The binder covers a surface made mostly of loops, with a short stretch of strand at one side, on a ricin B lectin domain-containing protein from Burkholderiaceae. Every structure and every effect on binding described here is computed, not measured.

Target sequence: MATPNELAATVTFKIVSYVDPEFVLYVKRGDPGQLVSVTSQPIPKSSLSTWIYDGSNSKLFLKYDFDATNEDGSYKVVGNSSDAAARIKVTVPDTDDCRTWTMTKFNGNLYRFDSVEKPGLSLGLPAGVGDDFGVKFVPTDVTWQTPGQIWQCTVSA

Starting binder sequence: SKKSSPLIMFLDIKGNEVTVSVFYPNGEIKVLGTAEVDKEVVEKEIEKWLKENRKLYKEAKSPEDRAELFKKLWKLKNELFEKILKIIEEAQ

The two are predicted to dock like this:
């Protein structure tokens, strides 16, 4: 099993869809149960769009602006239900809903996020992204011909 | 022979040097063109492209429109890159 690349070790980054640079992966609020989304509109100033990937446990963390070592509110993970149709949500680490991802490199700074728990599914754009929408599991395209599951990951200042 | 599949293309602008490439799995990169061009011309085309994307989001109201939105966005990006390649070609 290939390990994720070094991008996520200790750095923070933005996750932007290959199809449109305005489709930034974000969460309106950092509360458990909030949808991980993209939108065609500017994301709200109060929203969270900065991520950390920990390759040692394959968790994708949502960074807060307070102390990064504070477990209660410093980090949240991308969680989901066990159903392929389920929306992807913020959850608390170490819950049954906390899912893990392999960050699989395509080329340069382009990646796919493959579900560890749900083999054959990856993080992708929902149909109808013209509204505020949660991203979802989509069938993994190992040939990289489905750009809605290709994400540009750029280091955040 | 798989001409129906859009390509994963990348635009790189370094000063006034503009490069369009195709990215492949396993790290292969094919440069389609590179030239010294006025980057403001390329940036204007990018802004037009972003405006077209926003129009698609507003017009995608039906479930059918939303289901096709992803394909349309990818086609628009490829069309942008074709325009940029013409600018590169004319500068060579």
């Amino acid at each position: 099993m290939a390990t994720p690349n070094e991008l996520a070790a200790t750095v923070t980054f933005k996750i932007v869809s290959y199809v449109d640079p305005e489709f930034v992966l974000y969460v309106k609020r950092g509360d458990p149960g909030q949808l991980v989304s993209v939108t065609s509109q500017p994301i709200p100033k109060s929203s969270l769009s900065t991520w950390i990937y920990d390759g040692s446990n394959s968790k994708l963390f949502l960074k807060y602006d307070f102390d990064a070592t504070n477990e209660d509110g410093s980090y949240k993970v991308v969680g989901n239900s066990s159903d392929a149709a389920a929306r992807i949500k913020v959850t608390v680490p170490d819950t049954d809903d906390c899912r893990t991802w392999t960050m699989t490199k395509f080329n340069g700074n382009l990646y796919r996020f493959d579900s560890v728990e749900k083999p054959g599914l990856s993080l992708g754009l929902p149909a109808g992204v013209g509204d505020d929408f949660g991203v979802k599991f989509v069938p993994t395209d190992v040939t990289w011909q489905t750009p809605g599951q290709i994400w540009q990951c750029t280091v955040s200042a | 022979s798989k001409k129906s599949s859009p390509l994963i293309m990348f635009l790189d602008i370094k000063g006034n040097e503009v490069t369009v490439s195709v990215f492949y799995p396993n790290g292969e990169i094919k440069v389609l063109g590179t030239a010294e061009v006025d980057k403001e011309v390329v940036e204007k085309e990018i802004e037009k492209w972003l405006k077209e994307n926003r129009k698609l989001y507003k017009e995608a109201k039906s479930p059918e429109d939303r289901a096709e939105l992803f394909k349309k966005l990818w086609k628009l990006k490829n069309e942008l890159f074709e325009k940029i390649l013409k600018i590169i070609e004319e500068a060579q």

In the 92-residue starting binder, the strands meet target Tyr18, Phe106 and Asn107, and both helices lie against the target loop that runs from Tyr18 to Phe23. Each candidate is built on the running best, initially this design, and compared with it.

The first candidate swaps binder Ile8 to Leu, Phe23 to Pro and Arg54 to Tyr. Ile8 rests against target Tyr18 and Phe106, binder Phe23 against target Phe106 and Asn107, and Arg54 forms a salt bridge with target Glu22. Predicted affinity falls sharply, and the binder cannot be placed reliably. Proline may disrupt the second strand and tyrosine cannot keep the charge pair, but the effects are not separable.

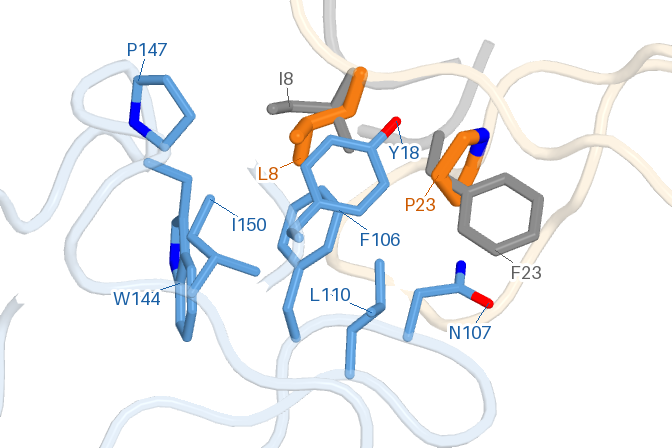
Ile8 to Leu and Phe23 to Pro near target Tyr18, Phe106 and Asn107, with old side chains gray, new ones orange and target residues blue. Here and below, any dashes link polar atoms that lie close in one sampled model; only those that persist from model to model count as bonds in the text.

Next, binder Lys3 goes to Phe and Met9 to Leu. Lys3, in a loop, has no lasting target contact, while Met9, in the first strand, hydrogen-bonds through its backbone to target Tyr18. Predicted binding is improved, and both swaps enter the running best. Leu9 keeps that bond and Phe3 makes no consistent contact, so the contacts do not explain the gain.

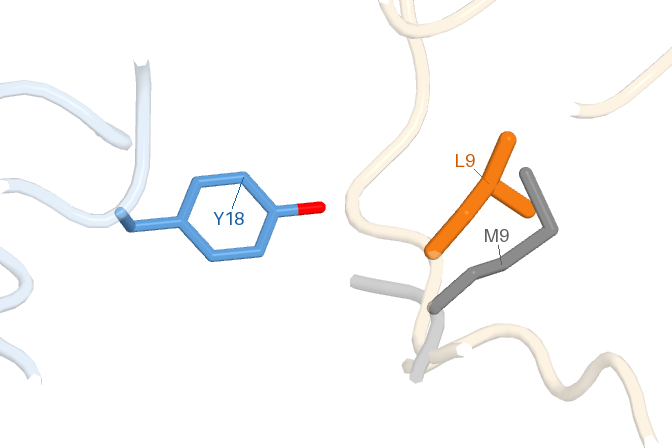
Met9 to Leu beside target Tyr18.

Another candidate changes binder Ile8 to Val, Leu50 to Ala and Arg66 to Ser. In the running best, Ile8 sits among target Tyr18, Phe106, Gln145, Pro147 and Ile150. Leu50, in the first helix, touches target Pro21 and Glu22, and Arg66, in the second, touches target Phe133. This design is less likely to bind, by the model, and is dropped. The binder shifts: Val8 keeps only Tyr18 and Phe106, Ala50 loses its partners, and Ser66 just grazes target Ala127. Shortening all three side chains probably costs more packing than new contacts elsewhere restore.

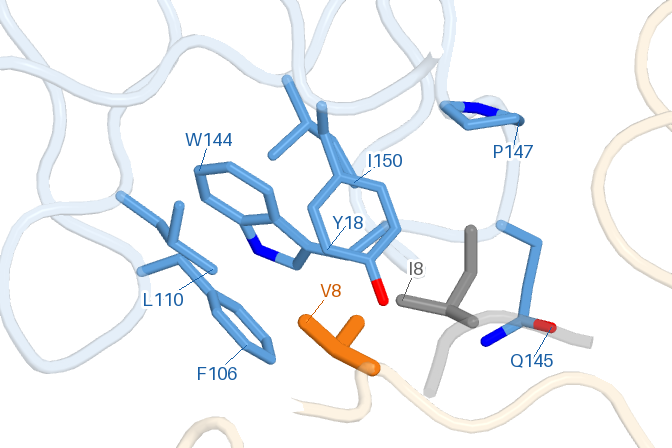
Ile8 to Val among target Tyr18, Phe106, Pro147 and Ile150.

Binder Ile8 to Leu is then tried alone, in that same largely hydrophobic pocket around target Tyr18 and Phe106. Predicted binding is greatly reduced, with no dependable placement. The two residues are equal in size, so shape is the likely cause: isoleucine branches next to the backbone, which also suits a strand.

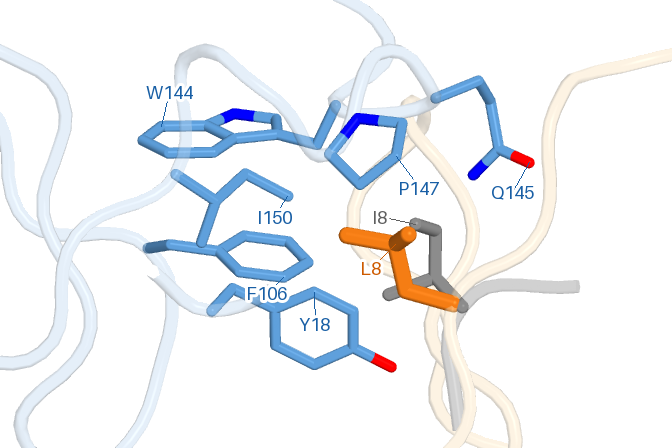
Ile8 to Leu, overlaid on the earlier pose, near target Tyr18, Phe106 and Ile150.

In the first helix, binder Asn53, which hydrogen-bonds to target Asp20, becomes Arg. Predicted affinity falls steeply, and no convincing complex emerges. Although its charge complements aspartate, arginine may be too long for this spot.

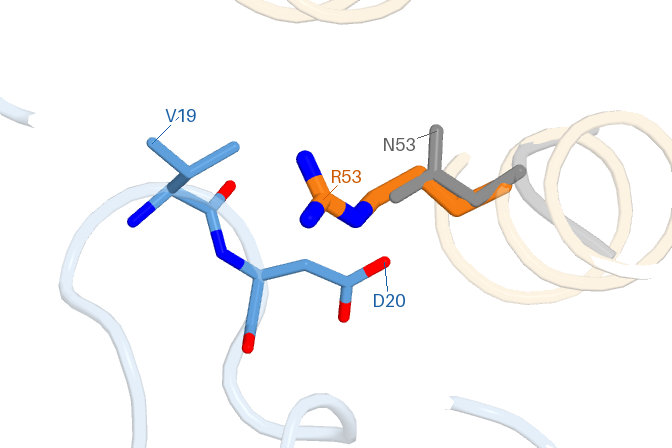
Asn53 to Arg, overlaid on the earlier pose, beside target Val19 and Asp20.

The next swaps are binder Phe10 to Val, Glu28 to Thr and Trp74 to Val. Phe10 brushes target Leu110, Glu28 in the third strand has no stable contact in the running best, and Trp74 in the second helix leans on target Pro147. Predicted affinity rises, and all three are carried forward. The valines keep the contacts of the rings they replace, and Thr28 makes a backbone hydrogen bond to target Asn107. Valine and threonine favor strands and may steady the sheet, but no single swap can be credited.

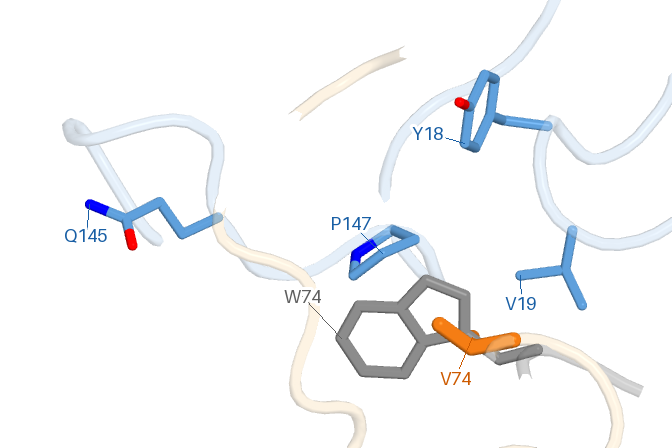
Trp74 to Val near target Gln145 and Pro147.

Binder Phe70, which reaches from the second helix to target Phe23, Leu125 and Pro126, is changed to Leu. The model finds this candidate more likely to bind, and it becomes the running best. Leu70 touches target Val19, Leu125 and Ala127 and forms a backbone-to-backbone hydrogen bond with Ala127, while binder Asn53 loses some packing against target Asp20. The smaller side chain may let the target loop settle closer to the helix.

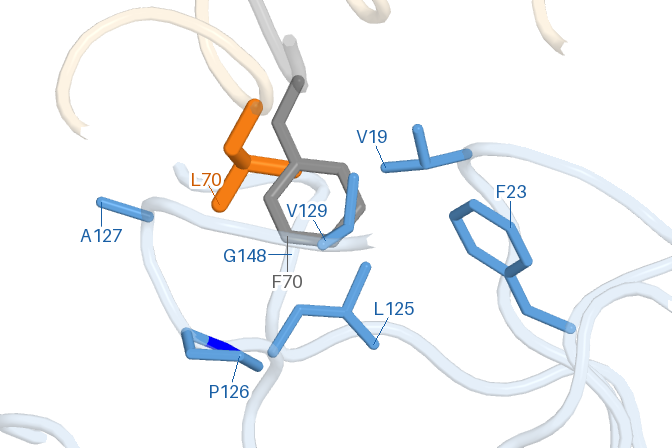
Phe70 to Leu among target Val19, Phe23, Leu125 and Ala127.

Binder Ile8 to Leu is tested on this new background, where Ile8 contacts target Tyr18, Phe106 and Ile150. Predicted binding is reduced, though less severely than before. Leu8 touches the same residues, so any difference presumably lies in finer fit or strand preference.

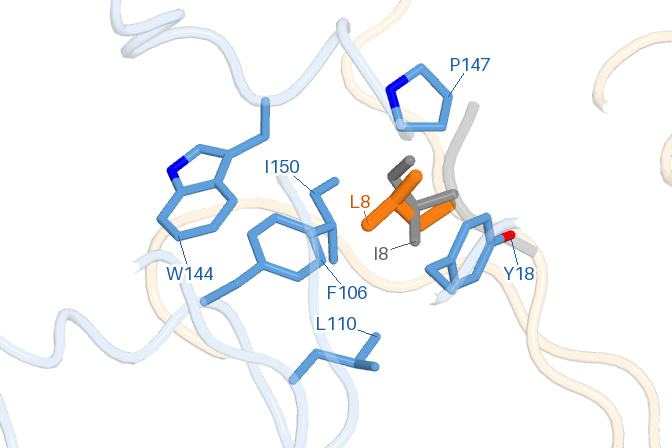
Ile8 to Leu between target Tyr18, Phe106 and Ile150.

A further candidate pairs binder Leu9 to Phe with Lys77 to Arg. The Leu9 backbone bonds to target Tyr18, and Lys77, in the second helix, lies along that tyrosine and hydrogen-bonds to its backbone. Predicted affinity falls, and neither swap is kept. The old contacts persist, and Arg77 adds another hydrogen bond to Tyr18 and packing on target Val19. These contacts do not account for the decline, which could come from either swap.

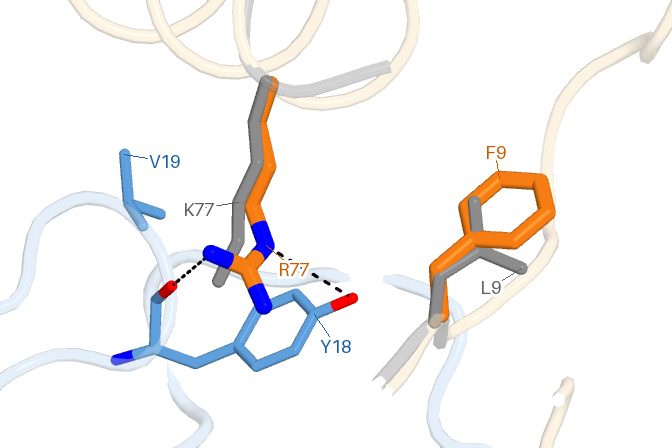
Lys77 to Arg and Leu9 to Phe near target Tyr18 and Val19.

Farther along that helix, binder Phe81, only lightly in contact with target Tyr18, is replaced by Arg. The design is far less likely to bind, by the model, and has no reliable pose. Phe81 may mainly support the binder's own hydrophobic core, where a charge would fit poorly.

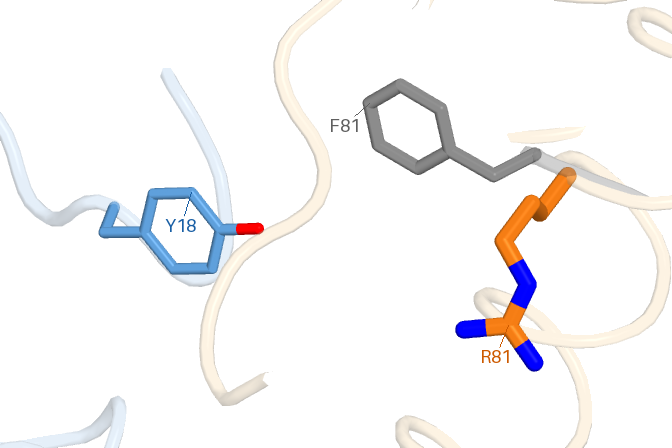
Phe81 to Arg, overlaid on the earlier pose, near target Tyr18.

Binder Lys58, in the first helix, packs and forms a salt bridge with target Asp131; it is swapped to Phe. A large fall in predicted affinity follows. The ring lies against target Phe23, Val38, Thr39, Ser40 and Phe133, while binder Trp49 leaves target Pro21 and binder Asn53 loses its hydrogen bond to target Asp20. The new packing apparently cannot make up for the lost charge pair and the rearranged helix contacts.

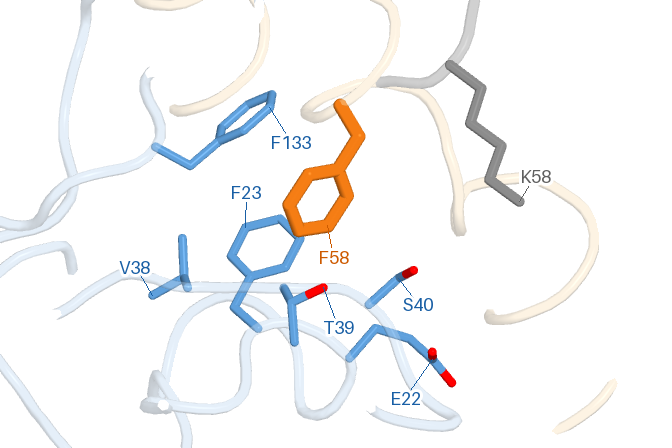
Lys58 to Phe, with the old binder laid onto the new pose, near target Phe23, Val38, Ser40 and Phe133.

The neighboring binder Tyr57 becomes Phe. The tyrosine touches target Phe23, Ser40 and Val129 through Asp131, and hydrogen-bonds to Ser40. Predicted binding is reduced. Phe57 contacts target Phe23, Val129 and Phe133 but lacks the hydrogen bond, and binder Leu70 loses its hold on target Ala127. The hydroxyl probably positions the ring and, indirectly, the adjacent target loop.

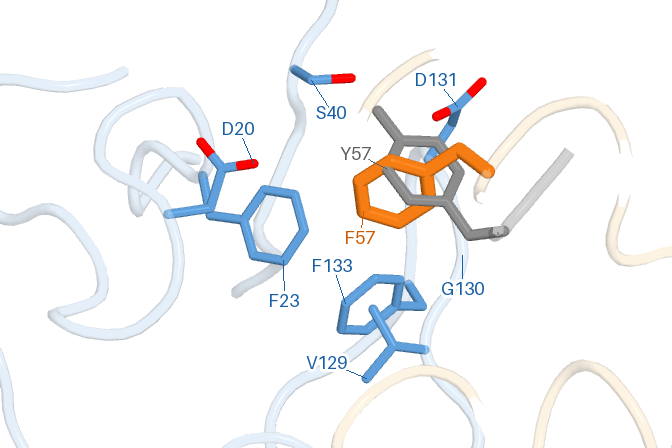
Tyr57 to Phe near target Phe23, Ser40, Val129 and Phe133.

Binder Leu70 to Phe is next combined with Lys77 to Phe. Leu70 engages target Val19, Leu125 and Ala127, and Lys77 engages target Tyr18. Predicted affinity drops heavily, leaving no trustworthy pose. This undoes an earlier gain and removes a hydrogen-bond donor, and both may contribute.

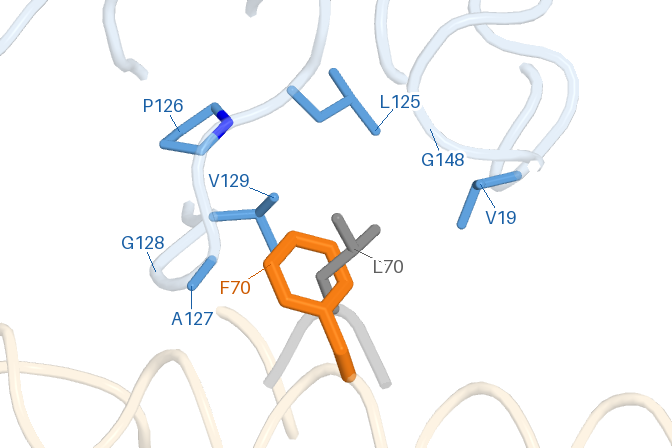
Leu70 to Phe, overlaid on the earlier pose, near target Val19, Leu125 and Ala127.

Another set changes binder Pro6 to Asp, Ile29 to Thr and Tyr57 to Ile. Pro6, in a loop, rests on target Gln145, Ile29 in the third strand skims target Asn107, and Tyr57 bridges target Phe23, Ser40 and the Val129 loop. By the model, binding becomes much less likely, and the placement is uncertain. Losing both ring and hydroxyl at position 57 is a plausible cause, though the other swaps may share it.

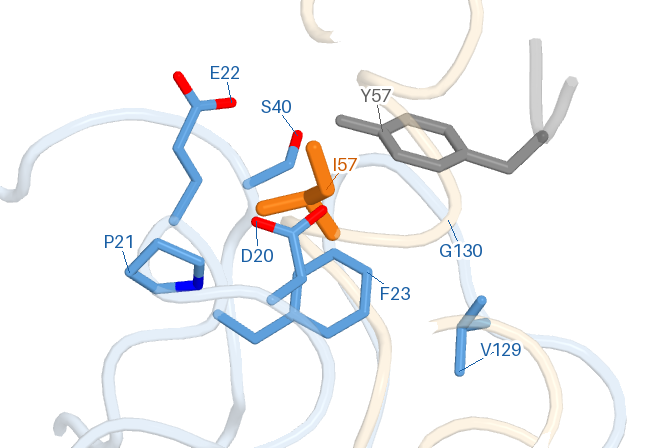
Tyr57 to Ile, overlaid on the earlier pose, near target Phe23, Ser40 and Val129.

Binder Lys77 to Phe is also tried alone, at the side chain that packs against target Tyr18 and bonds to its backbone. Predicted binding is strongly reduced, with no settled pose. This swap is therefore damaging even with Leu70 in place, probably because a rigid ring cannot donate the hydrogen bond.

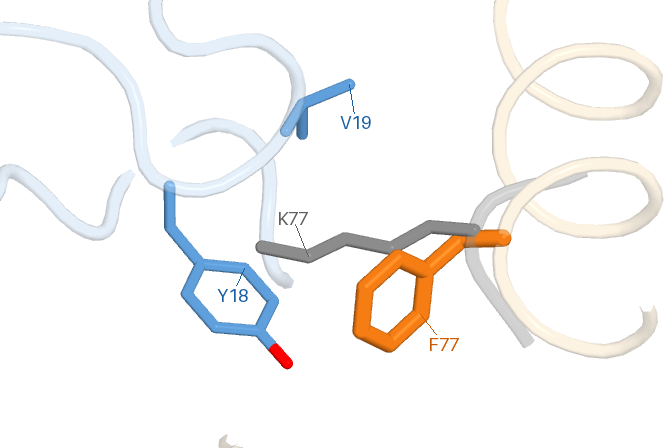
Lys77 to Phe, overlaid on the earlier pose, beside target Tyr18 and Val19.

The best design overall carries Lys3 to Phe, Met9 to Leu, Phe10 to Val, Glu28 to Thr, Phe70 to Leu and Trp74 to Val. Its interface is confidently modelled, and its predicted binding is far better than that of the start.

Final binder sequence: SKFSSPLILVLDIKGNEVTVSVFYPNGTIKVLGTAEVDKEVVEKEIEKWLKENRKLYKEAKSPEDRAELLKKLVKLKNELFEKILKIIEEAQ

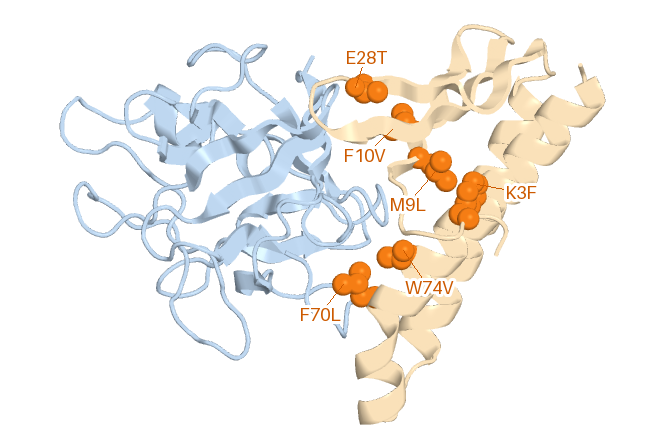
The final complex, with the target pale blue, the binder pale orange and side chains that differ from the start as orange spheres.

Against this target, the predictions favor close-fitting hydrophobic side chains alongside well-placed polar ones. Binder Ile8 suits the pocket of target Tyr18, Phe106 and Ile150, Leu70 suits target Val19, Leu125 and Ala127, and valine suffices at binder position 74 against target Pro147. The binder's strands offer backbone hydrogen bonds to target Tyr18 and Asn107. The preferred polar partners are binder Asn53 for target Asp20, Tyr57 for target Ser40, Lys58 for target Asp131 and Lys77 for the target Tyr18 backbone. In the binder, the predictions argue against leucine at 8, arginine at 53 or 81, and phenylalanine at 57, 58, 70 or 77, and added contacts alone do not ensure better predicted binding.